# Designing a minibinder against a tick Roadblock/LAMTOR2 domain

The starting design is a 71-residue minibinder with four strands and a helix, and it has no well-defined position on its target. That target is a Roadblock/LAMTOR2 domain-containing protein from hard ticks (Ixodidae), possibly a single domain of it. All structures and verdicts here come from prediction, with no affinity measured.

Target sequence: MSVYFYPDPYHWNVNNMADELKKHLIQLISRVPGLQAIVFTDRDGVPLIKAATDSAPEHALRPGFLATVGMAMSQGNKLGLGKCNKMVSSYSNYQVVSFNRHPVTITLVASSSANTGMILNLEEELNTVSQTLRSVVEAS

Starting binder: MGEGTVWVEVLENGKLKITIEFTYPEDEKKEVVKALKELVKKNPNVRKVTIKKDGGILTVKVTLEVEVPDD

Predicted starting complex, target first:
Amino acid sequence: MSVYFYPDPYHWNVNNMADELKKHLIQLISRVPGLQAIVFTDRDGVPLIKAATDSAPEHALRPGFLATVGMAMSQGNKLGLGKCNKMVSSYSNYQVVSFNRHPVTITLVASSSANTGMILNLEEELNTVSQTLRSVVEAS
Amino acid sequence: MGEGTVWVEVLENGKLKITIEFTYPEDEKKEVVKALKELVKKNPNVRKVTIKKDGGILTVKVTLEVEVPDD
């Protein structure tokens, strides 16, 4: 399992933030069988932190794919019925769950057999991480 | 105002089936139905709307089909 910080770990290691985030993400991925990756991006799909197992599909982690997530949420927001802040995408071999926590988007990639409910239950813990990242992103 | 979840399925014809699910308290039913009628008038790509009631919660699903913007 690998955890990548962009542009590098030194940028994120103020007050030991990178080490704490790494440990937390490793624990979250281990909690859900079949969870393959957790990616935090900015609103344009640019990676901030990526935690991935060796089984994570590379195409699901590309910025073009992640931008499609934003388009689908935009369709929901245009309905005028409320705000869409989470998305579940189902594919043949994997599923993708996304949480919008402006200015950070959280994307989780899991095998298609993983329990979607368990993935969705990670939302509150991942929101804590996104709040930490929001402070750093806005300071830049 | 409800919180929405988006469900996406890739169809064989290259389109996306997008289902947006909102939940509301049951006592908001009249306002929700009114909003859905306006939504259908304004959004011709809406294919289906369903409302389900369970345990004091209204679940609304709106289904639309859109073109995939990029490969």

Each variant is built from, and compared with, the working design, meaning the best so far. Mutations are always in the binder.

## 1. D71->N

The binder's last residue, D71, lies in a loop and has no reliable contacts to assign. Swapping its acid for an amide is predicted to be neutral. The complex remains ill-defined, and the starting design stays in place.

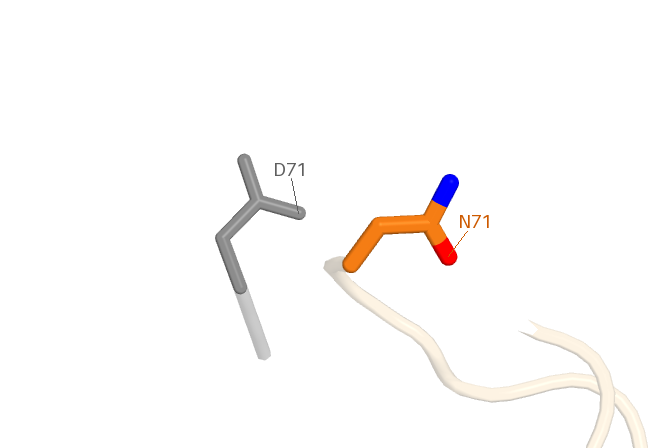
D71->N, with the old side chain gray and the new one orange; target residues, blue in the close-ups, are too distant to appear here. These views use one predicted model apiece and draw its polar contacts as dashes; only those that persist from model to model count as bonds in the text.

## 2. V66->H

V66, in strand 4, likewise has no known partner. With histidine here, the variant is expected to be a stronger binder, and it becomes the working design.

A defined pose now appears, with H66 against target M71. The ring probably reaches farther across the methionine than valine can. Elsewhere, the binder's first strand pairs with the target's backbone from K83 to S90, while binder F22 and L39 meet target L81.

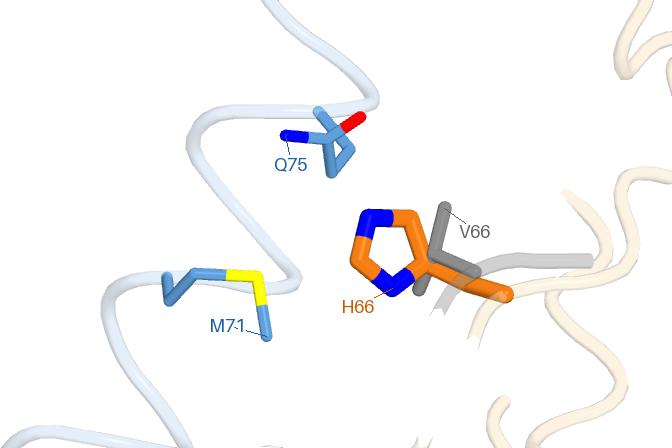
V66->H, with target M71 and Q75.

## 3. G4->I

G4, in strand 1, makes a backbone hydrogen bond with target K83. The mutation is predicted to be strongly deleterious, and the pose becomes uncertain. Isoleucine may find no room where the two chains run close, or may resist a backbone shape that glycine adopts easily.

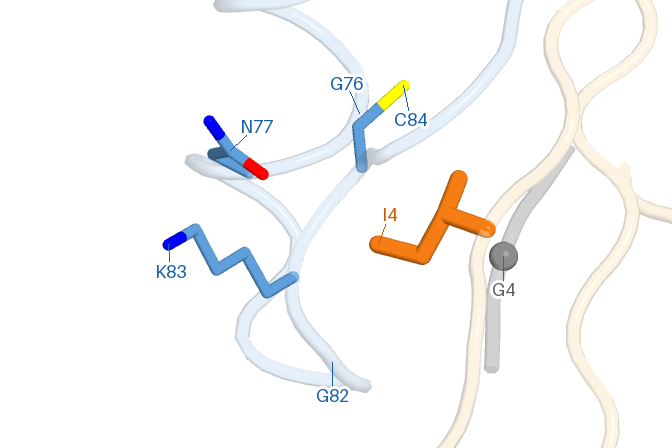
G4->I, with target G76, N77, G82, K83 and C84.

## 4. D54->E

D54, in strand 3, has no lasting contact with the target. Lengthening it while keeping the charge is predicted to be neutral, so the working design is unchanged. E54 also stays clear of the target. A new backbone hydrogen bond between binder G2 and target L81 brings no evident advantage.

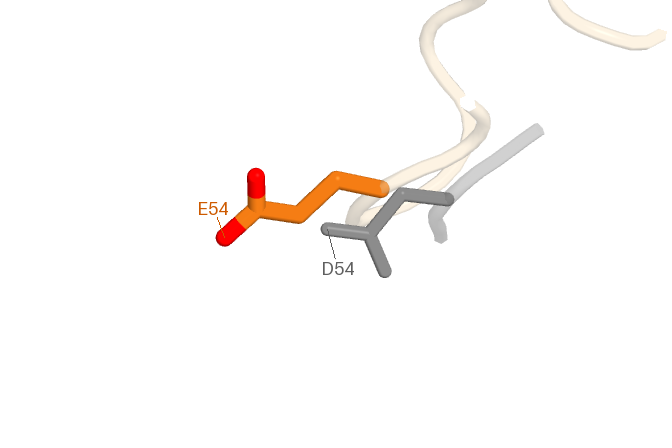
D54->E, with no target residue near enough to show.

## 5. G4->R, E9->V, F22->L and Y24->K

In strand 1, G4 bonds to target K83 and E9 grazes target S90. In strand 2, F22 rests on target L81, G82 and C84, while Y24 leans on L81 and hydrogen-bonds to its backbone.

This variant is expected to be a much weaker binder, and it has no settled pose. Replacing G4 could be enough, although removing both aromatic rings around target L81 may add to the cost.

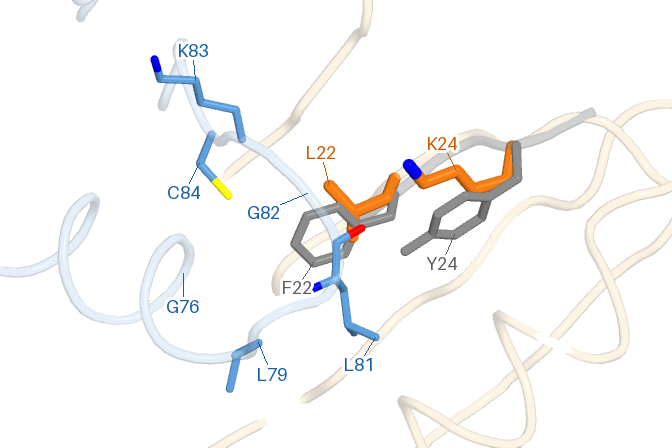
F22->L and Y24->K, laid onto the earlier design's pose, with target L79, L81, G82 and C84 among the residues drawn.

## 6. V6->T

V6 sits against target M73, C84 and M87, and its backbone pairs with target K86 and V88. Threonine is predicted to be deleterious, leaving the binder's placement unclear. It has nearly valine's shape but trades a methyl for a hydroxyl, which is probably costly to bury among nonpolar, sulfur-containing side chains.

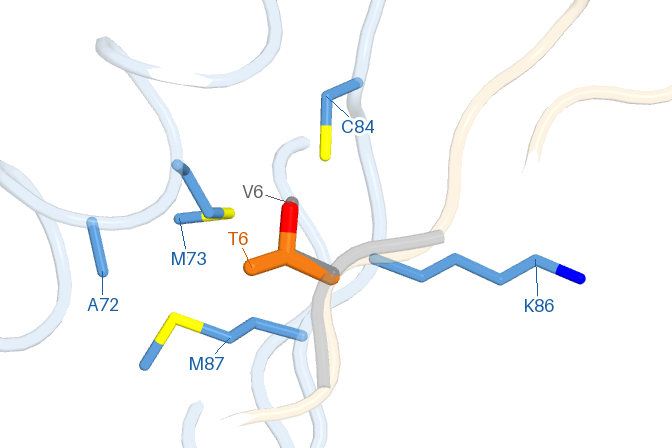
V6->T, with target A72, M73, C84, K86 and M87.

## 7. L39->F

From the binder's helix, L39 contacts target L79 and L81. The phenylalanine variant is expected to be a weaker binder, and no reliable pose emerges. Both residues are hydrophobic, so the likelier problem is fitting a larger, rigid ring beside the target's leucines.

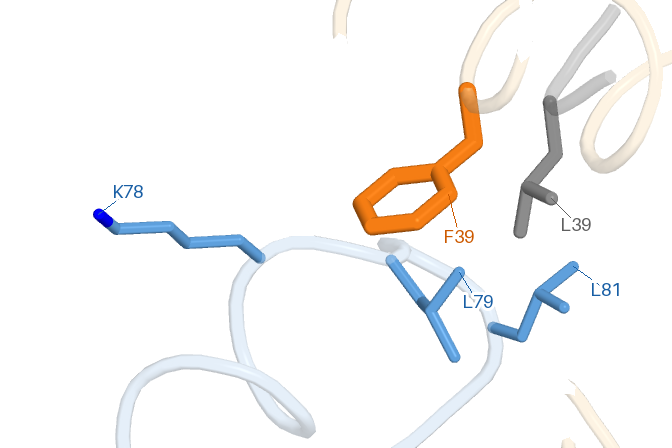
L39->F, with target K78, L79 and L81.

## 8. E3->N

E3, in strand 1, only brushes target K83. The change is predicted to be neutral and is not kept. N3 makes the same marginal contact, while binder G2 loses its backbone bond to K83. Any attraction between the glutamate and that lysine seems to matter little.

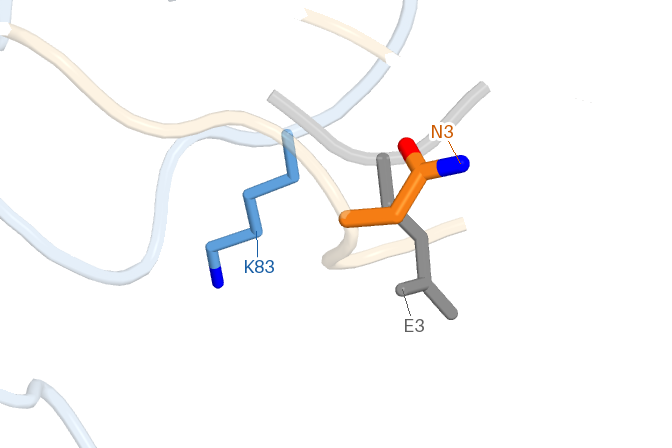
E3->N, with target K83.

## 9. V6->P, V8->A, V10->N and L39->P

V6 and V8 pair with the target's backbone across K86, V88 and S90, and both touch target M87. V10 lies on target Y91, and L39 on target L79 and L81.

Together the mutations are predicted to be highly deleterious, with no dependable pose. Proline lacks the backbone NH used in strand pairing and tends to disrupt helices, while A8 and N10 offer less nonpolar surface. Any of these could contribute.

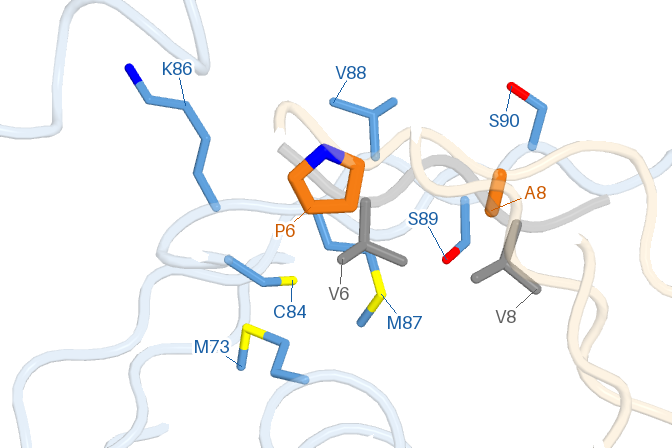
V6->P and V8->A, with target M73, C84 and K86 through S90.

## 10. E3->Y, G4->L, V8->A and E9->I

All of these lie in strand 1. E3 and E9 skim target K83 and S90 respectively, G4 bonds to K83, and V8 covers target M87 and S89 while pairing with V88 and S90.

A much weaker binder is expected, and its position is unresolved. Bulk at position 4 is again a suspect, but its effect cannot be separated from the shortened side chain at 8 or the other mutations.

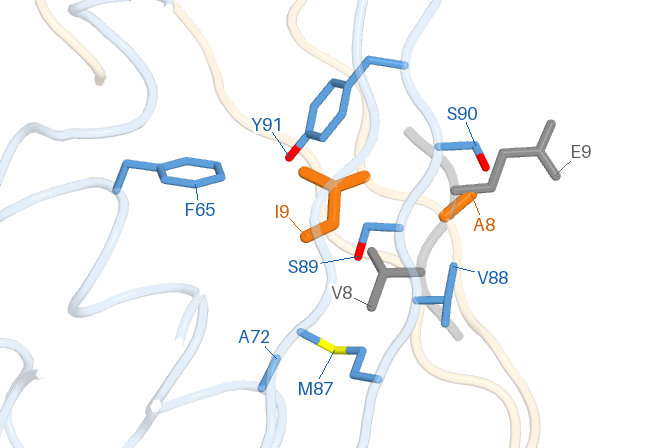
V8->A and E9->I, with target F65, A72 and M87 through Y91.

## 11. L39->V

The helix residue L39, which touches target L79 and L81, is shortened to valine. This is predicted to be beneficial, and the variant becomes the working design.

V39 keeps both partners. Binder M1 now settles against target L81, while binder Y24 stops packing there but retains its hydrogen bond. Taken with the phenylalanine result, this suggests that a compact hydrophobic residue lets the binder fit better around the leucines.

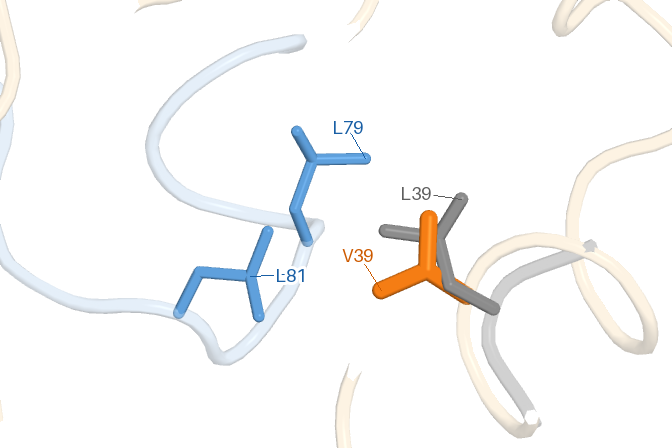
L39->V, with target L79 and L81.

## 12. E9->K, L16->I, A35->F and L64->E

Each original residue makes only glancing contact with the target: E9 with S90, L16 with T68 and M71, A35 with L81, and L64 with Q75.

The variant is expected to be a weaker binder and lacks a clear pose. Such light contacts do not explain the loss. A ring at 35 might crowd the helix, or a charge at 64 might disturb the binder's own core.

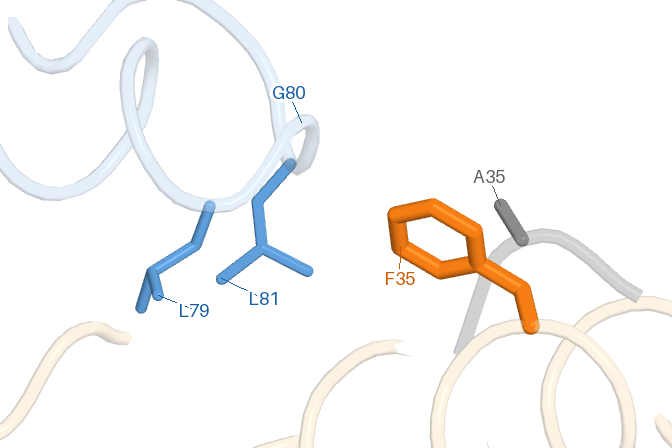
A35->F, with target L79, G80 and L81.

## 13. W7->F, V10->H, I20->V and D71->N

W7 lies on target V88, V10 now just grazes target S90, I20 sits against target G76 and L79, and D71 brushes target G64. The combination is expected to be a much stronger binder, and all its mutations pass into the working design.

F7 and V20 keep their predecessors' partners with smaller side chains, H10 rests on target Y91, and N71 has no persistent contact. Binder P69 gains target T68, while binder V8 loses its packing on target S89. A closer fit and ring-to-ring contact with Y91 are plausible reasons, but no single mutation can take the credit.

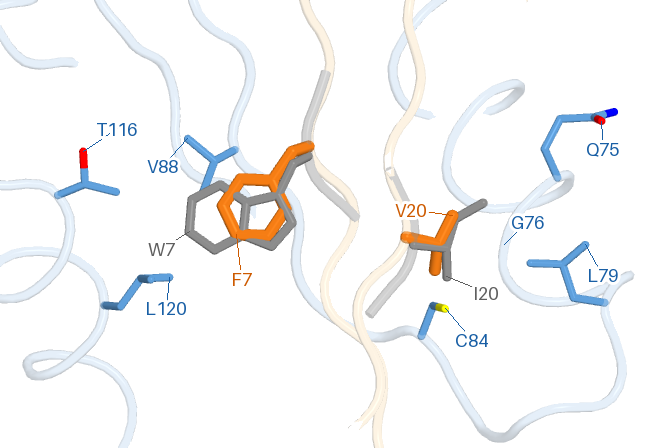
I20->V and W7->F, with target G76, L79 and V88 among the residues drawn.

## 14. H66->V

H66 now spans target M71 and Q75. Restoring valine is predicted to be strongly deleterious, so histidine stays.

V66 still touches M71 but no longer Q75, and binder P69 loses target A67. New contacts from binder G2, V8 and I18 do not compensate. As variant 2 suggested, histidine's longer, partly polar side chain seems better suited to this methionine and glutamine surface.

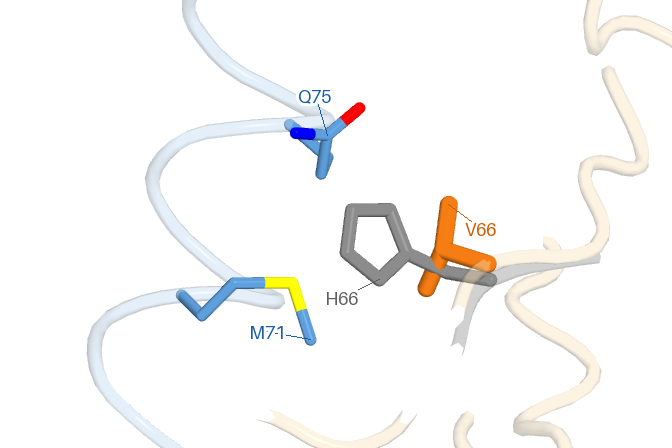
H66->V, with target M71 and Q75.

## 15. V6->A, L16->A, F22->L and E67->Q

V6 nestles among target A72, M73, C84 and M87, and F22 covers target L79, L81, G82 and C84. L16 lightly touches target T68 and M71, and E67 grazes M71.

This variant is expected to be a far weaker binder. A6 keeps its backbone bonds but loses its packing, L22 reaches only L81 and G82, and A16 and Q67 lose touch. Binder I18 and P69 also shed contacts with the target helix, although binder L64 gains target L79. The combined result suggests that strand pairing needs side-chain packing to support it.

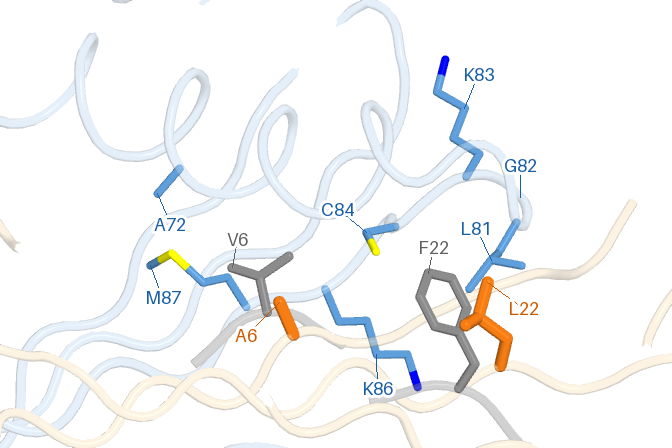
V6->A and F22->L, with target A72, L81, G82, C84 and M87 among the residues drawn.

## 16. E67->L

E67, in the loop after strand 4, makes only slight contact with target M71. Leucine here is predicted to be severely deleterious.

L67 hardly touches M71 either. Binder P69 comes away from target A67 and T68, while binder V8 gains target S89 and H10 hydrogen-bonds to target Y91. Local contacts do not explain so large an effect. Since P69 also lost those partners in the variant containing Q67, glutamate may help position the loop.

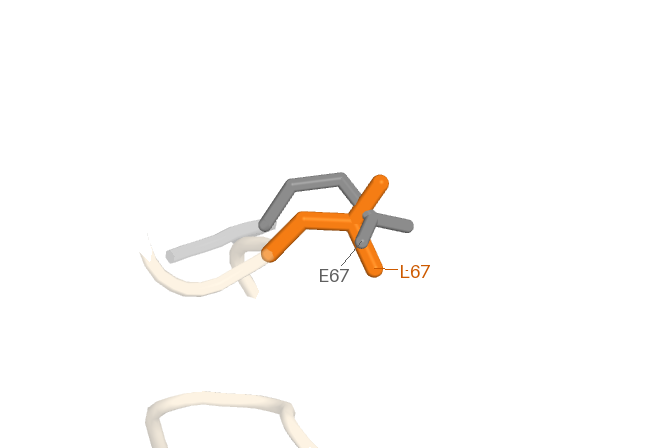
E67->L, with no target residue within drawing distance.

## 17. V6->F

V6 occupies the pocket formed by target A72, M73, C84 and M87 while pairing with target K86 and V88. With phenylalanine, a much weaker binder is expected, and the pose is no longer defined. The ring is probably too large for the pocket and may push the paired strands apart.

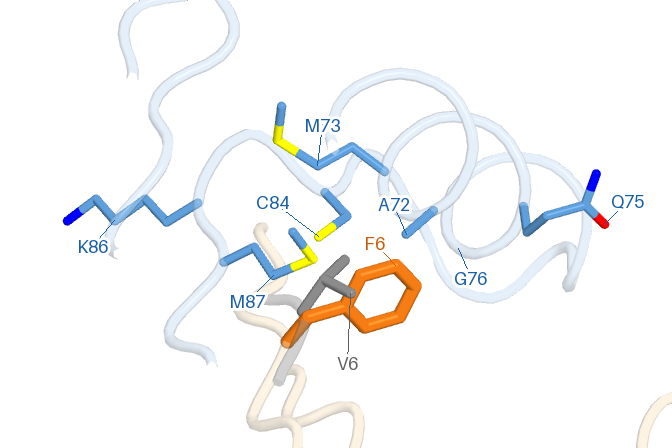
V6->F, with target A72, M73, C84 and M87 among the residues drawn.

## 18. M1->Q, G4->M, V6->Y and Y24->W

M1 rests on target L81, G4 bonds to target K83, V6 fills its pocket beside target M87, and Y24 hydrogen-bonds to the backbone of L81.

The set is predicted to be strongly deleterious, and the binder has no secure placement. Enlarging position 4 or 6 was already costly alone, so crowding there is plausible. The effects of Q1 and W24 remain unknown.

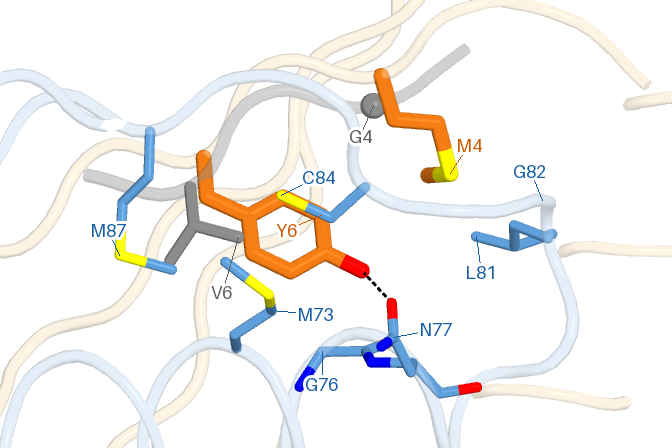
V6->Y and G4->M, with target M73, G76, G82, C84 and M87 among the residues drawn.

## What this target wants from a binder

The best design is variant 13, which carries W7->F, V10->H, I20->V, L39->V, V66->H and D71->N. It has a well-defined modelled interface and is expected to be a much stronger binder than the start.

Final binder: MGEGTVFVEHLENGKLKITVEFTYPEDEKKEVVKALKEVVKKNPNVRKVTIKKDGGILTVKVTLEHEVPDN

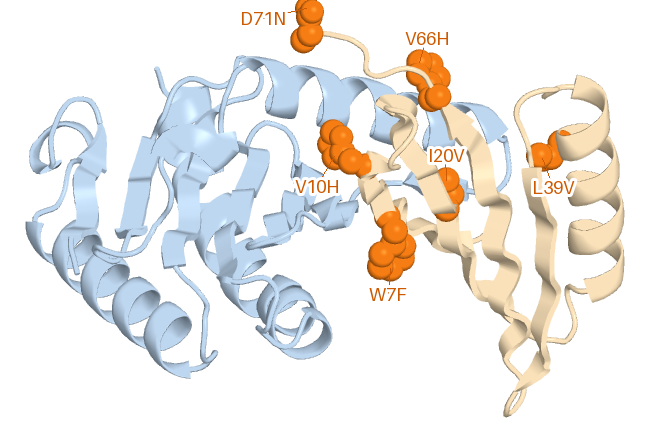
The final complex, with the target pale blue, the binder pale orange and side chains that differ from the start as orange spheres.

The predictions favor a binder strand that pairs with the target's backbone, through G2 and G4 at target K83 and through V6 and V8 at target K86, V88 and S90. Glycine is preferred at binder position 4. Position 6 suits valine, which is nonpolar and seems sized for the pocket of target A72, M73, C84 and M87. Farther along, binder V8, F7 and H10 cover target M87, V88 and Y91 respectively, though their separate contributions are untested.

Around target L79 and L81, the predictions favor hydrophobic cover from binder M1, V20, F22, L36, V39 and V62, with a compact side chain at 39. Binder Y24 adds a hydrogen bond to the backbone of L81. On the target helix, they favor histidine at binder position 66 against M71 and Q75, accompanied by binder I18 and P69, with glutamate retained at 67.

The predicted changes to avoid are bulk at binder position 4, a polar or aromatic residue at 6, phenylalanine at 39, valine at 66 and leucine at 67. Proline in the pairing strand or the helix is also suspect, although it appears only in combination with other mutations.